The starting design is a 114-residue nanobody against an EthD domain-containing protein from a Gammaproteobacteria bacterium.

Target: MLGFAHGQMVTGRHSSRQDMSMIRYINCIRKRADISIEEFREYWCGAEYRELLDRVAGYYQATRYSRNLTLRVEMGDRLISDRGMDEPYDGTLEFYWESARQLATLYDSEEAKALAEQLNKYQGEFIDIARSTAFFTENEAE

Starting nanobody: QVQLVESGGGLVQVGGSLRLSCVVSGSISFSGVVGWYRQAPGKRREMVADISSSGSALYAGSVKGRFTISRDNAKKTSYLQMNNVKPEDTGVYYCRLFDGKAYWGQGTQVTVSS

The two are predicted to dock like this:
Amino acid sequence: MLGFAHGQMVTGRHSSRQDMSMIRYINCIRKRADISIEEFREYWCGAEYRELLDRVAGYYQATRYSRNLTLRVEMGDRLISDRGMDEPYDGTLEFYWESARQLATLYDSEEAKALAEQLNKYQGEFIDIARSTAFFTENEAE
Amino acid sequence: QVQLVESGGGLVQVGGSLRLSCVVSGSISFSGVVGWYRQAPGKRREMVADISSSGSALYAGSVKGRFTISRDNAKKTSYLQMNNVKPEDTGVYYCRLFDGKAYWGQGTQVTVSS
Repeated sequence: MLGFAHGQMVTGRHSSRQDMSMIRYINCIRKRADISIEEFREYWCGAEYRELLDRVAGYYQATRYSRNLTLRVEMGDRLISDRGMDEPYDGTLEFYWESARQLATLYDSEEAKALAEQLNKYQGEFIDIARSTAFFTENEAE
Repeated sequence: QVQLVESGGGLVQVGGSLRLSCVVSGSISFSGVVGWYRQAPGKRREMVADISSSGSALYAGSVKGRFTISRDNAKKTSYLQMNNVKPEDTGVYYCRLFDGKAYWGQGTQVTVSS
């Protein structure tokens, strides 16, 4: 789930109080093609999804998370077309931490497996998981 | 503003019982997941249990069968019933509510003596 199975999480160099120790998990999602945007929004905004995300955030002790929908505007479409970019994602789910130290320990547990199964099952109802992706990022100090 | 206040901590003998309470106050609906976490000296804070607004509970393996979480939505209160306590249950117990972000209480000390 968090990517530790295939390598070490990359962490930035700490140099000062300004070290942006914020670690982010970014899940770029695509809506399933066989549901309407209205159905997608019902899942995305629903209480069941919120409760599940709250549990995931609590287990991993994230400081917060956000759910963001892609804004479809003419400028965005032109940027994609002009540069030959891939189809945009339909939204992002992002979790935030101050540091990554605790994540490795928390990842490999029965609790984490149960949560991952629940999240994957629920997201599969409205997200095309095979066409979605996820990764961790680290802020650089400014 | 949102405030979480834990109470009910104290000294308890091995094998005994203790009930913790967390009262949530402020401009918040208490519609999210409320949870209990604990931290022993020199260790990381760990999840103990959480409960959804509909009453669905999740427990850490180390406390399953011994601890019970519950909530009273009308009173904006969560309870953690700790039974058959063990020395490893010693620590500061924190209440958490998630509503857009995590809100934490200040904690209540539980000490299990032999």

Numbering runs sequentially along each chain, without an antibody scheme. Every structure here is modelled, and every binding verdict is a prediction rather than a measurement.

The nanobody engages the target with both loops and framework. Its CDR2 loop lies against Glu51 and Arg55 on a target helix, while Phe98 in CDR3 reaches target Ala57 and a strand carrying Arg64 and Tyr65. Framework residues Tyr37, Arg45 and Met47 meet target Gly58, Gln61 and Tyr59, respectively. Each trial alters the reference, meaning the best design so far.

## Trial 1: D50W

Problem: Binder Asp50 forms a salt bridge with target Arg55. True or false: with D50W, predicted binding falls below that of the reference.

Solution: True, and by a wide margin. No reliable pose emerges, probably because tryptophan removes the charge pairing and adds considerable bulk.

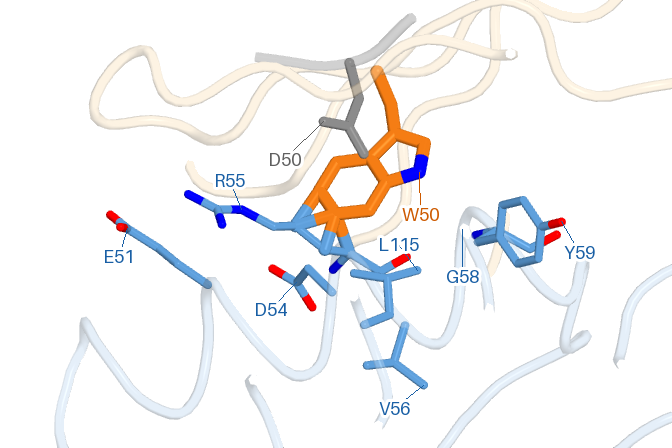
D50W near target Asp54, Arg55 and Tyr59, with the old side chain gray, the new one orange and target residues blue. Only one of the repeated predictions is pictured each time, with dashes for its possible hydrogen bonds; the text goes by what most predictions agree on, which may be fewer bonds.

## Trial 2: D50Y, S53N, K101E

Problem: Binder Asp50 pairs with target Arg55, Ser53 has no lasting contact, and Lys101 grazes target Thr63 and Arg64. Is binding preserved with D50Y, S53N and K101E?

Solution: No, predicted binding is greatly reduced, and the pose is uncertain. The missing salt bridge is again a suspect, though the other substitutions may contribute.

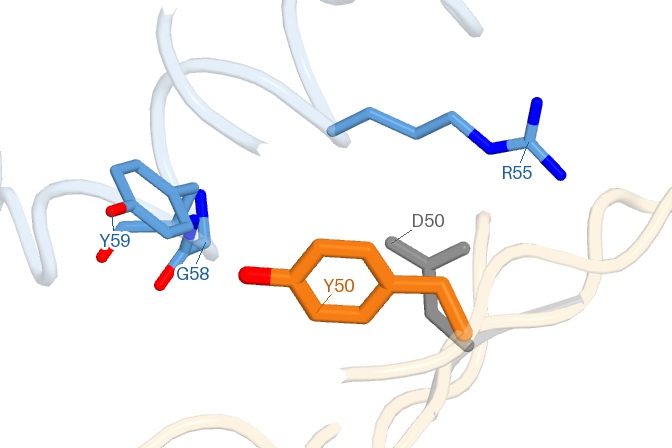
D50Y overlaid on the reference pose, beside target Arg55, Gly58 and Tyr59.

## Trial 3: A57P

Problem: Binder Ala57 only brushes target Arg55. Would A57P count as affinity-maturing?

Solution: No, predicted affinity stays about flat, and the reference stands. Proline makes the same glancing contact, and the backbone apparently tolerates its rigid ring.

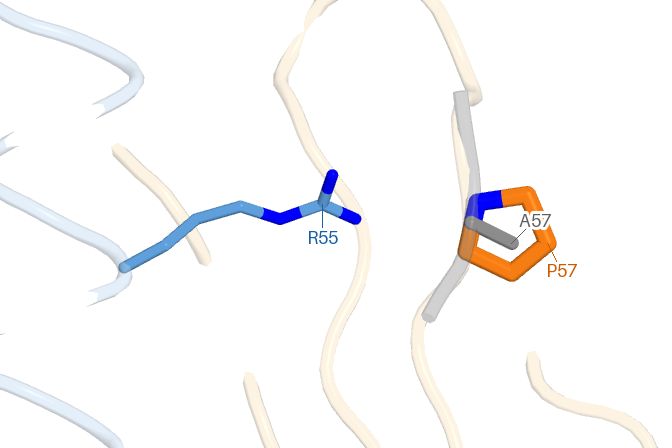
A57P beside target Arg55.

## Trial 4: D50T, S52E, S54K

Problem: Binder Asp50 pairs with target Arg55, while Ser52 rests against target Glu51 and Ser54 skims it. True or false: D50T, S52E and S54K together weaken predicted binding.

Solution: True, severely, and the binder cannot be placed reliably. Threonine cannot keep the salt bridge, and the new Glu52 may repel target Glu51.

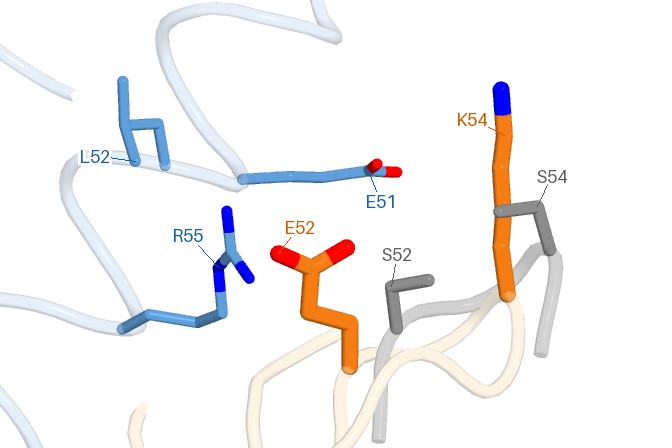
S52E and S54K near target Glu51, Leu52 and Arg55.

## Trial 5: S53Y, D99K

Problem: Neither Ser53 nor Asp99 of the binder touches the target consistently. Does binding survive S53Y with D99K?

Solution: No, it is predicted to drop steeply, with no settled pose. The old contacts do not explain this loss.

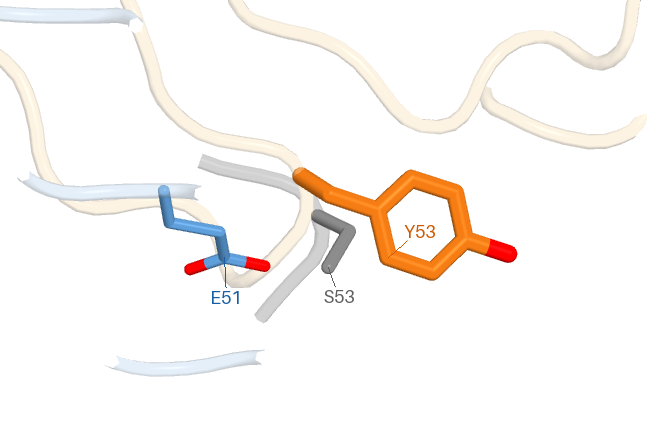
S53Y near target Glu51.

## Trial 6: G100L, A102S

Problem: Binder Gly100 lightly touches target Arg64 and Tyr65, as Ala102 does target Ala62 and Thr63. Would G100L with A102S mature affinity?

Solution: No, computed affinity erodes badly, leaving no dependable pose. Leucine may fit poorly beside the target strand, but neither substitution is tested alone.

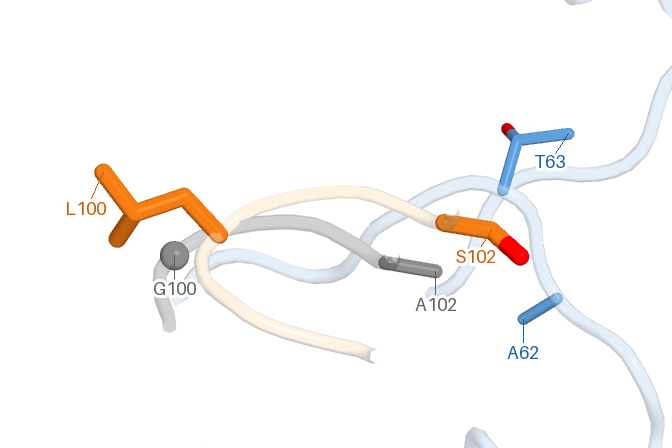
A102S and G100L, with target Ala62 and Thr63.

## Trial 7: A57K, L58M

Problem: Binder Leu58 leans on target Arg55, which Ala57 only grazes. True or false: with A57K and L58M, the nanobody no longer binds as well as the reference.

Solution: False; it is predicted to bind better and becomes the reference. Lys57 remains peripheral, Met58 reaches target Leu115, and binder Ser54 gains a hydrogen bond to target Glu51. Flexible methionine finding a hydrophobic partner is a plausible reason, although the credit belongs to the pair.

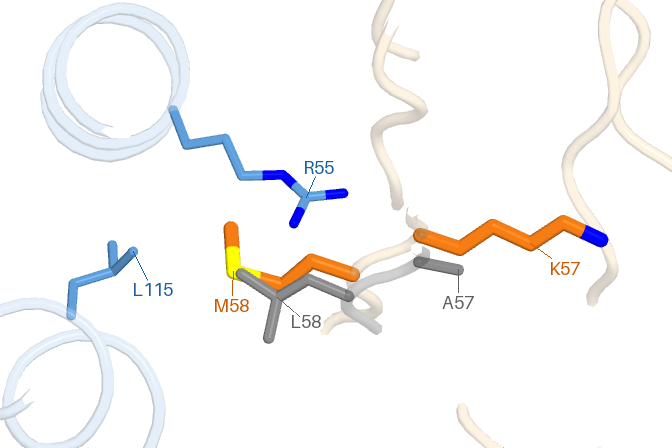
L58M and A57K with target Arg55 and Leu115.

## Trial 8: D50W, S52K, G100M

Problem: Binder Asp50 pairs with target Arg55, Ser52 lies against target Glu51, and Gly100 skims the target strand. Is binding preserved with D50W, S52K and G100M?

Solution: No, modelled binding is much weaker and the pose unresolved. D50W was damaging alone and could suffice to explain this.

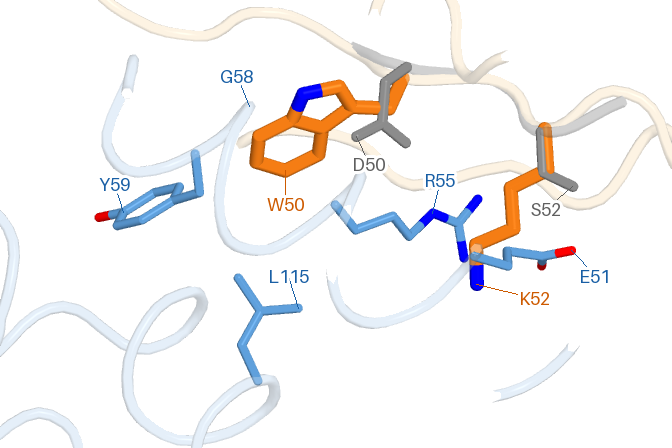
D50W and S52K overlaid on the reference pose, near target Glu51, Arg55 and Tyr59.

## Trial 9: R96M

Problem: Binder Arg96 hydrogen-bonds to the backbone of target Ala62. Would R96M be an affinity-maturing substitution?

Solution: Yes, predicted affinity improves, and Met96 joins the reference. It sits against target Gly58, whose lack of a side chain may leave room for nonpolar packing. CDR3 also seems to settle closer: binder Gly100 gains a backbone-to-backbone hydrogen bond with target Tyr65, and Lys101 rests on target Arg64. These gains apparently outweigh binder Asp99 approaching the like-charged target Asp54.

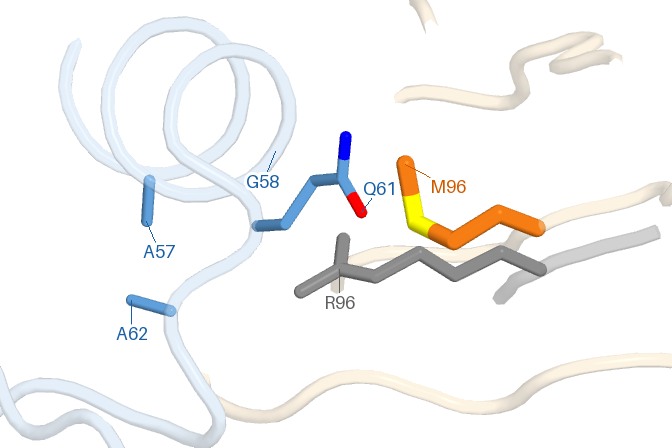
R96M near target Ala57, Gly58, Gln61 and Ala62.

## Trial 10: G100R

Problem: Binder Gly100 now shares a backbone hydrogen bond with target Tyr65. True or false: G100R lowers predicted binding.

Solution: True, sharply, and no trustworthy pose remains. The loop, with its present neighbouring residues, may be unable to accommodate arginine.

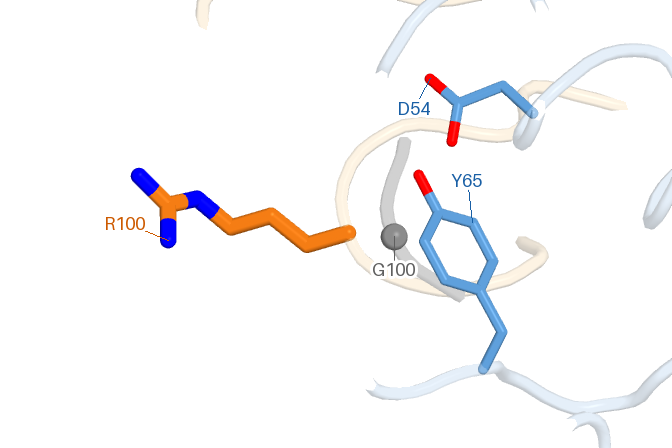
G100R overlaid on the reference pose, with target Asp54 and Tyr65.

## Trial 11: S56A

Problem: Binder Ser56 hydrogen-bonds to target Arg55 through both backbone and side chain. Is binding preserved in the S56A variant?

Solution: No, predicted binding is far weaker. Alanine keeps the backbone bond but lacks the hydroxyl, which suggests that this small group matters greatly in holding Arg55.

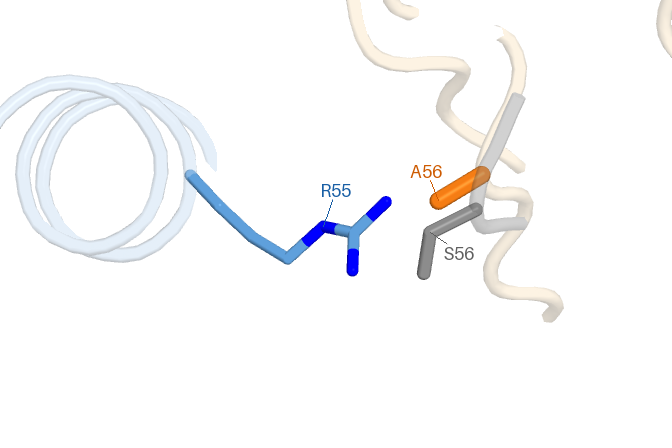
S56A beside target Arg55.

## Trial 12: I51Y, S52T, S53F

Problem: Binder Ile51 brushes target Arg55, Ser53 brushes target Glu51, and Ser52 brushes both. Would I51Y, S52T and S53F mature affinity?

Solution: No, computed affinity is roughly level, so the reference stays. Tyr51 makes no lasting contact, while Thr52 presses on target Glu51 and Phe53 grazes it. Binder Tyr37 and Ser54 gain hydrogen bonds as Arg44 and Gly100 lose theirs, so the effects may cancel.

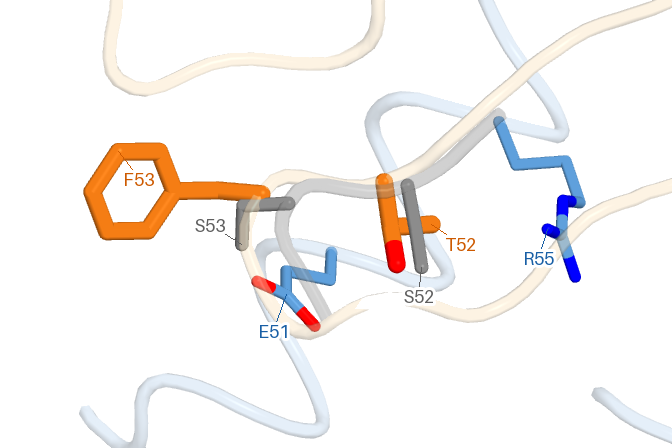
S52T and S53F near target Glu51 and Arg55.

## Trial 13: G100E, A102S

Problem: Binder Gly100 and Ala102 bond backbone to backbone with target Tyr65 and Thr63. True or false: G100E with A102S binds less well than the reference.

Solution: False; predicted binding improves, and both substitutions carry forward. The backbone bonds persist. Glu100 adds salt bridges to target Arg50 and Arg67, a backbone hydrogen bond to Asp54 and packing against Tyr65, while the Ser102 hydroxyl bonds to the backbone of target Thr63. Either residue could be reinforcing the strand pairing.

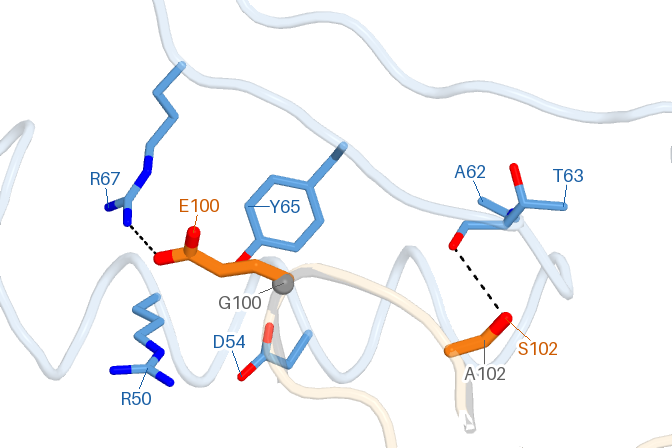
G100E and A102S with target Arg50, Asp54, Thr63, Tyr65 and Arg67.

## Trial 14: D99N, S102P

Problem: Binder Asp99 now pairs with target Arg50 while lying near Asp54, and binder Ser102 bonds to target Thr63. Is binding retained with D99N and S102P?

Solution: No, it is predicted to fall heavily, without a clear pose. Proline lacks the amide hydrogen used in strand pairing, and asparagine lacks the charge for a salt bridge; either could be responsible.

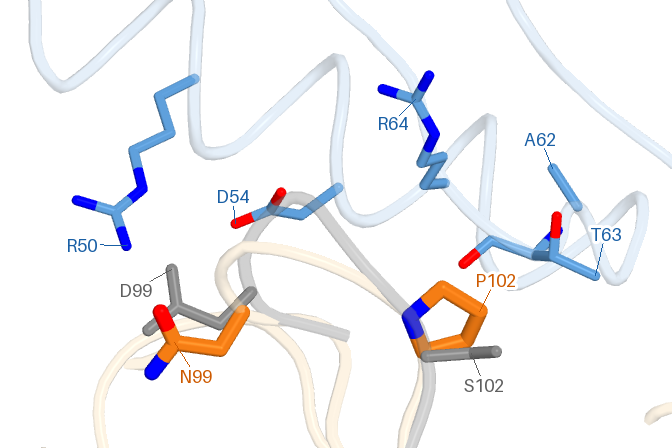
S102P and D99N overlaid on the reference pose, near target Arg50, Asp54 and Thr63.

## Trial 15: Y59F, E100T

Problem: Binder Tyr59 just reaches target Glu111, while Glu100 engages target Arg50, Arg67, Asp54 and Tyr65. Would Y59F with E100T be affinity-maturing?

Solution: No, expected affinity erodes greatly, and the pose is doubtful. Lost salt bridges or threonine's branching near the backbone may be the cause, though Y59F cannot be excluded.

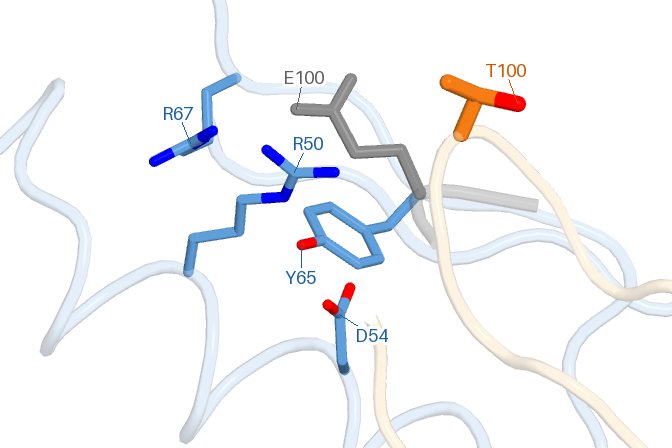
E100T overlaid on the reference pose, with target Arg50, Asp54, Tyr65 and Arg67.

## Trial 16: F98Y, E100R, S102A

Problem: Binder Phe98 lies across the target's helix and strand, Glu100 pairs with two target arginines, and Ser102 bonds to target Thr63. True or false: F98Y, E100R and S102A together weaken binding.

Solution: False; the variant is predicted to bind better and becomes the reference. Tyr98 keeps much of the ring packing and adds hydrogen bonds to the backbone of target Ala62 and Arg64. Arg100 and Ala102 retain the bonds made by their own backbones, although the salt bridges disappear. This design differs from the trial 10 variant only by F98Y, so tyrosine is what makes Arg100 acceptable, perhaps by anchoring the loop.

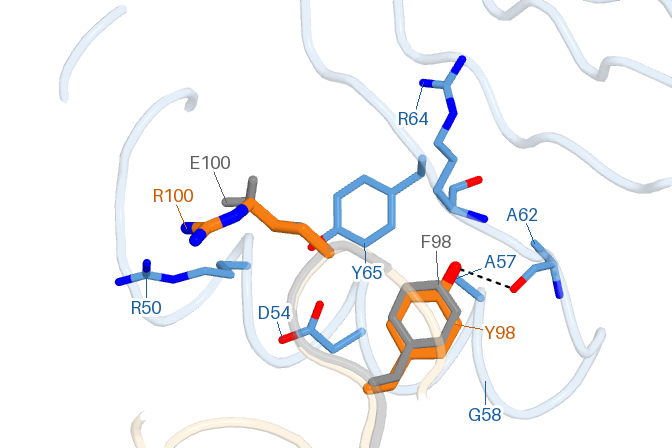
F98Y and E100R with target Asp54, Ala57, Ala62, Arg64 and Tyr65.

## The design and its target

The best design overall comes from trial 16 and is predicted to bind far better than the start. It carries A57K, L58M, R96M, F98Y and G100R.

Final nanobody: QVQLVESGGGLVQVGGSLRLSCVVSGSISFSGVVGWYRQAPGKRREMVADISSSGSKMYAGSVKGRFTISRDNAKKTSYLQMNNVKPEDTGVYYCMLYDRKAYWGQGTQVTVSS

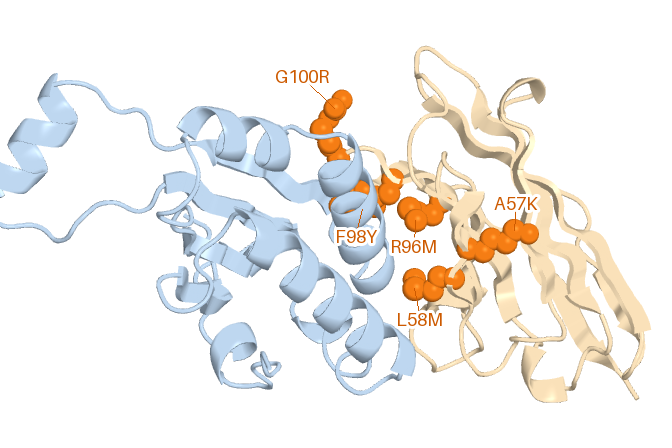
The final complex, with the target pale blue, the binder pale orange and side chains that differ from the start as orange spheres.

In CDR2, the predictions favor a compact polar grip on target Arg55, with aspartate at binder position 50 and serine at 56. Methionine at 58, introduced alongside Lys57, extends the contact to target Leu115. The framework adds hydrogen bonds from Tyr37 and Arg45 to target Gly58 and Gln61.

In CDR3, they favor nonpolar methionine at 96, tyrosine at 98 for both packing and hydrogen bonding, and backbone pairing from positions 100 and 102 to target Tyr65 and Thr63. Small alanine or serine suits 102. Position 100 depends on its neighbours: glutamate is favored alongside Ser102, and arginine alongside Tyr98.

The predictions argue against bulk at binder position 50 and against removing the Ser56 hydroxyl. Less certainly, because these substitutions came with others, they also discourage replacing Asp99 or putting proline at 102.